Sequence edits in a minibinder against a Cytobacillus SLH domain-containing protein

The target was an SLH domain-containing protein from Cytobacillus: MKKLFLNMISIISFAPFITQVTQADVTNNLRKLKDYSWFNAYLQNEIYRNLIIHNVRVRNVIGEFNEKRFNHGSYQKKMDKKLNTVLLNEEIRTNV

The starting binder was: MNIIIIIIEILQEILDYIRKKIFDILMNSDDGDEDAEERIETLEELEEEPEELLKAPIAIASA

All structures and edit effects described here were computed predictions, not measurements.

The first step combined p.Arg19Glu, p.Asp31Gln and p.Glu44Thr in the binder, and the predicted effect was detrimental. Arg19 and Asp31 had sat near like charges, target Arg59 and Asp35, while Glu44 had hydrogen-bonded to target Thr27. Easing repulsion sounded helpful, but the variant could not be placed reliably, so the starting design remained the baseline.

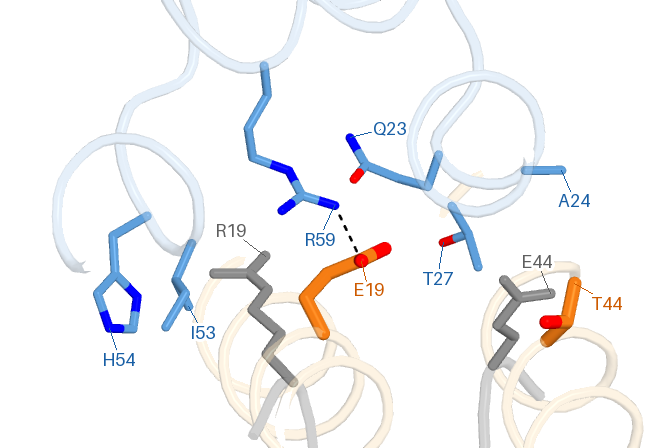
Binder edits p.Arg19Glu and p.Glu44Thr near target Arg59 and Thr27, with old side chains gray, new ones orange and target residues blue. Each close-up shows one of several predicted models, with close polar atoms joined by dashes; the text counts only contacts that most of the models share.

The binder carrying p.Leu26Val outperformed the baseline in predicted binding and replaced it. In the first helix, Leu26 had rested against target Thr27, Leu30 and Arg31. Valine kept the latter two and added a backbone hydrogen bond to target Lys34, while binder Ile22 reached target Gln23 and Thr27. The shorter side chain may have let the helix settle more snugly.

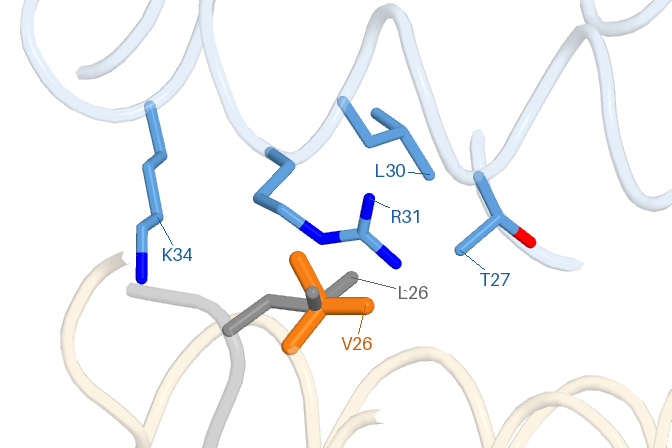
Binder edit p.Leu26Val beside target Thr27, Leu30, Arg31 and Lys34.

The form with p.Arg19Trp, p.Ile22Ser and p.Glu44Ile was predicted to perform far worse than the baseline and was dropped. No dependable complex emerged. Binder Ile22 and Glu44 had both touched target Gln23 and Thr27, so lost packing and hydrogen bonding were plausible causes, though the bulky tryptophan could also have contributed.

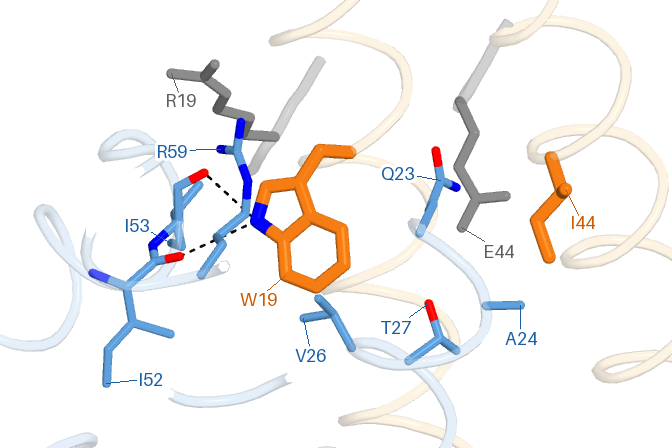
Binder edits p.Arg19Trp and p.Glu44Ile with target Gln23, Thr27, Ile53 and Arg59.

Together, p.Ile5Glu, p.Arg19His, p.Lys55Glu and p.Ala61His were computed to be beneficial, and all were carried forward. In the first helix, His19 replaced the like-charge pairing with hydrogen bonds to target Gln23 and Arg59 and packing against target Ile53. Glu5 made no lasting contact, Glu55 gave up target Ile18 to graze Gln20 and Val56, and His61 only brushed target Phe5. A mostly neutral histidine seemed to suit the neighboring arginine, but this step did not isolate it.

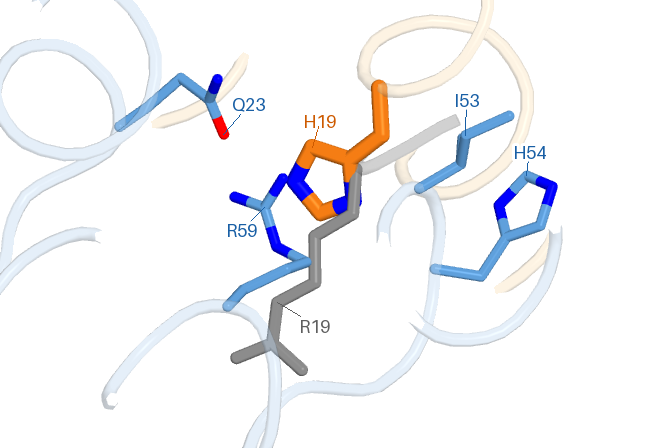
Binder edit p.Arg19His among target Gln23, Ile53, His54 and Arg59.

With p.Asp16Asn, p.Lys20Arg, p.Ile22Tyr and p.Glu55Asp, the binder fell far below the baseline in predicted binding. Along the first helix, Asp16 had met target His54, Lys20 target Ile53, and Ile22 target Gln23 and Thr27. Tyrosine might have crowded that surface, but without a trustworthy pose the cause stayed open. None of the edits was kept.

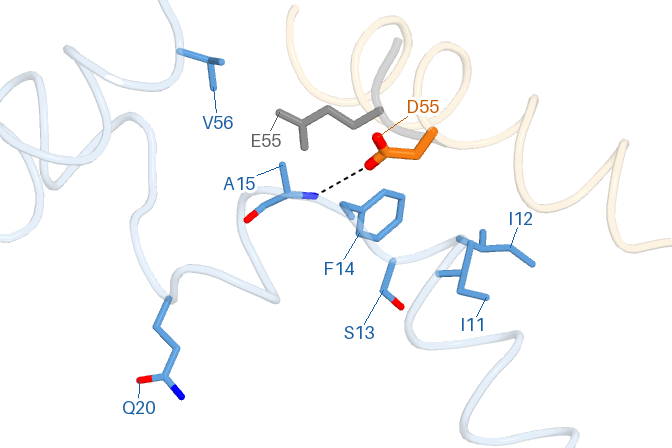
Binder edit p.Glu55Asp near target Gln20 and Val56.

The p.Glu9Ile form was modelled on a par with the baseline and was not adopted. Neither side chain at this first-helix position engaged the target consistently, which probably explained why trading a charge for a hydrophobic group mattered so little.

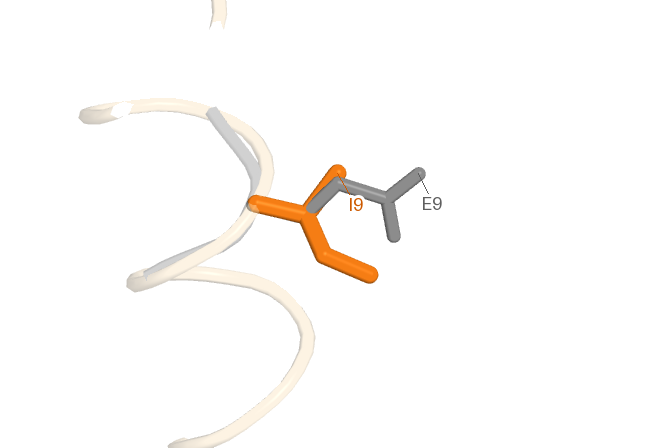
Binder edit p.Glu9Ile, with the old binder overlaid on the new pose and no target residue close enough to draw.

For p.Ser29Val, the predicted verdict was detrimental, and serine stayed. In the loop after the first helix, Ser29 had made a backbone hydrogen bond to target Lys34, which valine merely grazed. Its branched side chain may have disfavored the loop shape that the bond required.

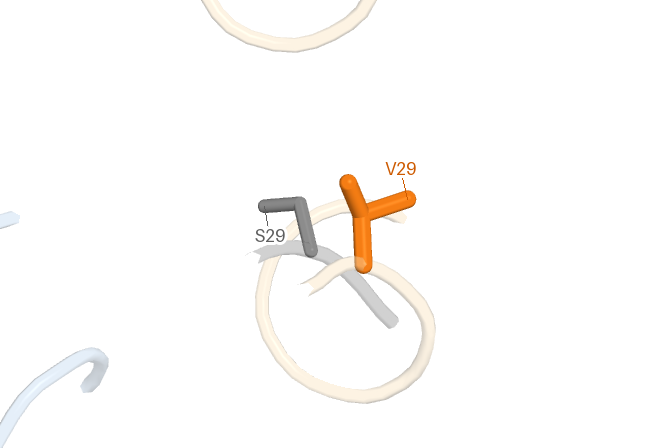
Binder edit p.Ser29Val, with no target residue close enough to draw.

The binder carrying p.His19Tyr underperformed the baseline in modelled binding and was set aside. Tyrosine retained contact with target Ile53 and the hydrogen bond to target Arg59, but only leaned on target Gln23, to which histidine had hydrogen-bonded. The pose shifted and binder Glu47 lost its own Gln23 contact, suggesting that the larger ring fitted less well.

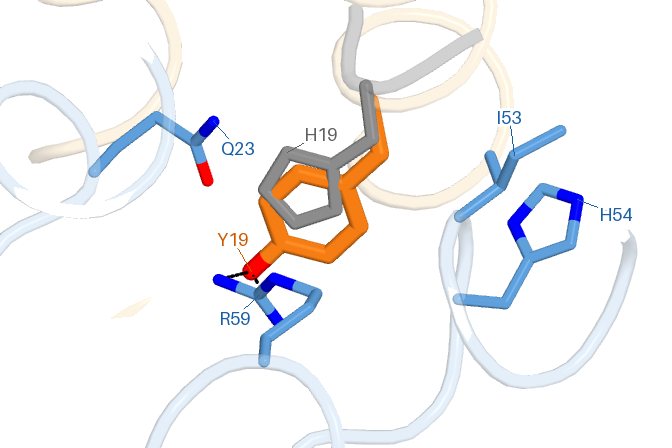
Binder edit p.His19Tyr among target Gln23, Ile53, His54 and Arg59.

The p.Ile60Leu form performed about as well as the baseline in the prediction, so the baseline stood. Although the pose moved, neither residue at this position late in the second helix held a stable target contact.

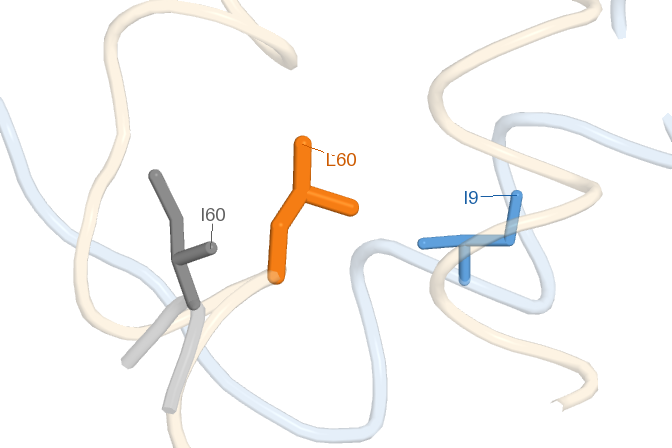
Binder edit p.Ile60Leu near target Ile9, with the old binder overlaid on the new pose.

The next step, p.Glu44Pro, was predicted to be severely detrimental and was discarded. From the second helix, Glu44 had lain against target Gln23 and Ala24 and hydrogen-bonded to target Thr27, whereas the variant had no convincing placement. Proline lacks both the carboxylate and the backbone amide hydrogen a helix uses, so lost contacts and helix distortion were both possible.

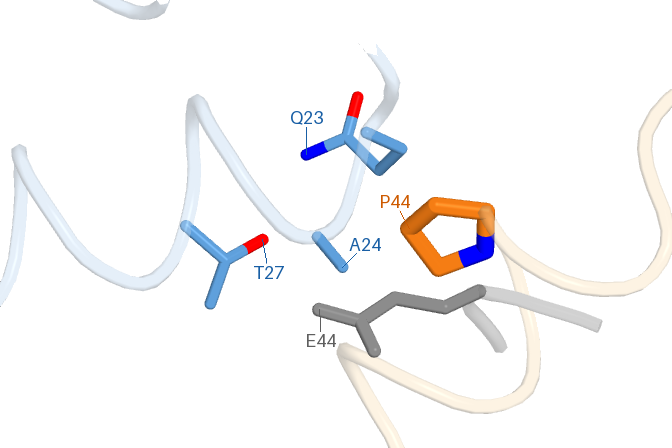
Binder edit p.Glu44Pro overlaid on the earlier pose, beside target Gln23, Ala24 and Thr27.

Carrying p.His19Met, p.Glu44Trp, p.Pro57Ser and p.Ile58Val, the binder trailed the baseline in predicted binding and was not kept. Met19 still touched target Ile53 and Arg59, and Trp44 target Gln23 and Thr27, but both positions lost their hydrogen bonds. Binder Lys20 and Ile22 disengaged as Val26 and Met27 gained contacts, while positions 57 and 58 stayed off the interface. Hydrophobic packing may have been a poor substitute for the polar bonds.

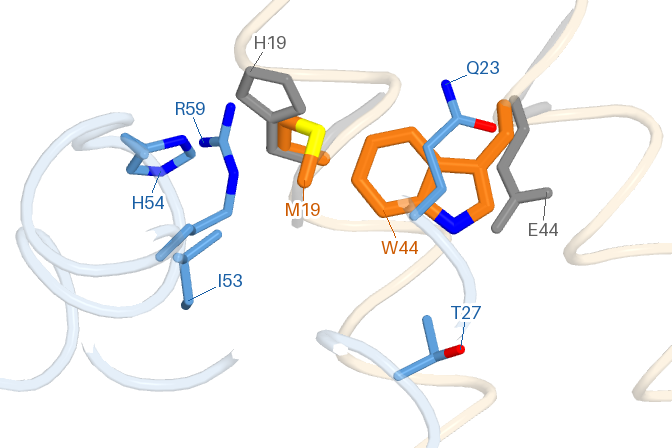
Binder edits p.His19Met and p.Glu44Trp near target Gln23, Thr27, Ile53 and Arg59, with the old binder overlaid on the new pose.

The form with p.His19Phe, p.Leu46Asp, p.Pro57Ala and p.His61Lys was computed to perform far worse than the baseline and was dropped. Phe19 lay against target Val26, Ile53 and Arg59 without histidine's hydrogen bonds. Binder Val26 lost its backbone bond to target Lys34 and Ile22 left target Gln23, although binder Asp16 and Met27 gained interactions. The other new residues had no persistent target contact, but aspartate at position 46 might have destabilized the second helix.

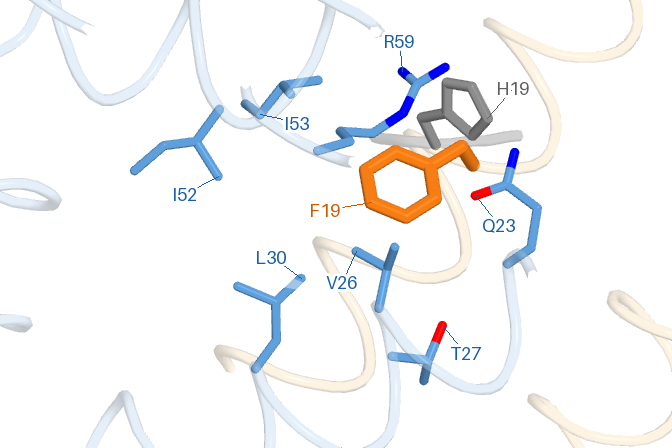
Binder edit p.His19Phe among target Gln23, Val26, Ile53 and Arg59.

The combination of p.Phe23Arg, p.Glu44Ser, p.Glu47Trp and p.Ile60Thr was strongly detrimental in the prediction and was rejected. In the first helix, Phe23 had nestled against target Leu43, Arg49 and Ile53, a partly hydrophobic, partly positive site likely to disfavor arginine. However, binder Glu44 and Glu47 had both contacted target Gln23, and no reliable pose was available to help separate the effects.

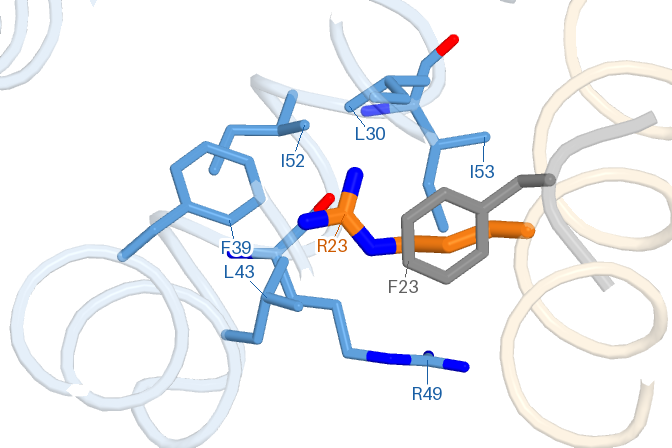
Binder edit p.Phe23Arg overlaid on the earlier pose, among target Leu43, Arg49 and Ile53.

The binder carrying p.Pro50Asp, p.Glu51Val and p.Ser62Asn far outperformed the baseline in predicted binding and took its place. None of these second-helix positions contacted the target steadily, before or after. The pose shifted and binder Met27 reached target Leu30, but the contacts did not explain so large a gain. Removing a proline might have steadied the helix, though that edit was never tested alone.

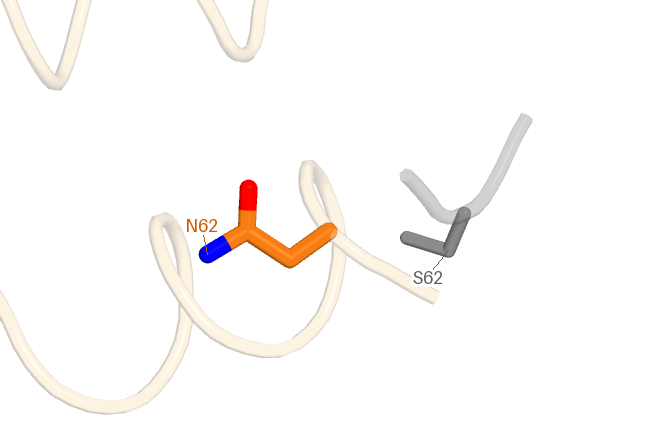
Binder edit p.Ser62Asn, with the old binder overlaid on the new pose and no target residue close enough to draw.

The form with p.His19Arg, p.Ser29Asn and p.Pro57Ala was expected to bind far worse than the baseline and was not retained. Arg19 hydrogen-bonded to target Gln23 but put a positive charge back beside target Arg59, and binder Ile22, Met27 and Glu44 each lost some packing. Asn29 preserved the backbone bond to target Lys34 and Ala57 remained uninvolved, making repulsion a reasonable but unproven explanation.

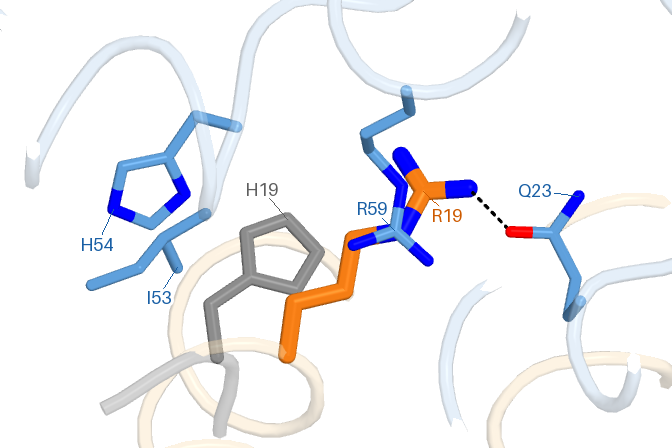
Binder edit p.His19Arg among target Gln23, Ile53, His54 and Arg59.

For p.Asp16His, p.Val26Trp, p.Ser29Asp and p.Glu47Thr, the computed verdict was heavily detrimental, leaving the baseline unchanged. The variant found no credible binding arrangement. Tryptophan may have been too large where Val26 had met target Leu30 and Arg31, but the other replaced residues had also made contacts, with target His54, Lys34 and Gln23.

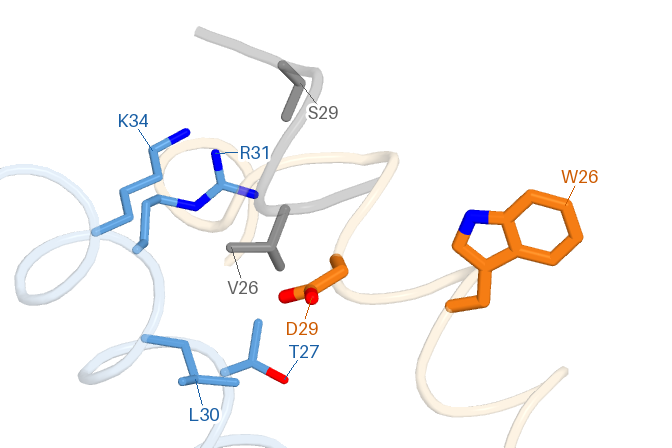
Binder edits p.Val26Trp and p.Ser29Asp overlaid on the earlier pose, beside target Thr27, Leu30, Arg31 and Lys34.

The best design overall was: MNIIEIIIEILQEILDYIHKKIFDIVMNSDDGDEDAEERIETLEELEEEDVELLEAPIAIHNA

It carried p.Ile5Glu, p.Arg19His, p.Leu26Val, p.Pro50Asp, p.Glu51Val, p.Lys55Glu, p.Ala61His and p.Ser62Asn. Its interface was modelled confidently, and its predicted binding was far better than that of the starting design.

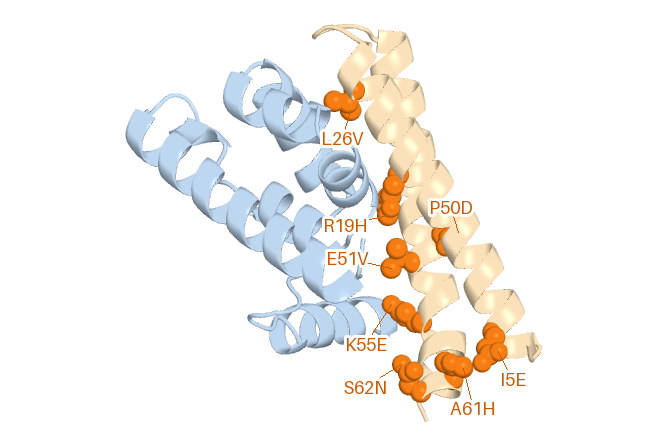
The whole final complex, with the target pale blue, the binder pale orange and side chains that differ from the start as orange spheres.

The predictions favored a first helix that laid hydrophobic side chains along the target's helices: Ile22 against target Gln23 and Thr27, Phe23 against target Leu43, Arg49 and Ile53, a compact Val26 against target Leu30 and Arg31, and Met27 against target Leu30, Lys34 and Leu43. At binder position 19 they favored histidine, which could hydrogen-bond to target Arg59 without a fixed positive charge. Binder Ser29 supplied a backbone bond to target Lys34, and Glu44 a polar link to target Thr27. Binder Asp16, Lys20, Ile40 and Glu47 completed the interface. Of all these positions, only 19, 26, 29 and 44 were probed by single edits.

The predictions argued against tyrosine at binder position 19, leucine at 26, valine at 29 and proline at 44. Less directly, combined edits argued against arginine or purely hydrophobic residues at 19, a positive charge at 23 and a bulky ring at 26. They also favored Asp50, Val51 and Asn62 as a set, so positions outside the interface deserved attention too.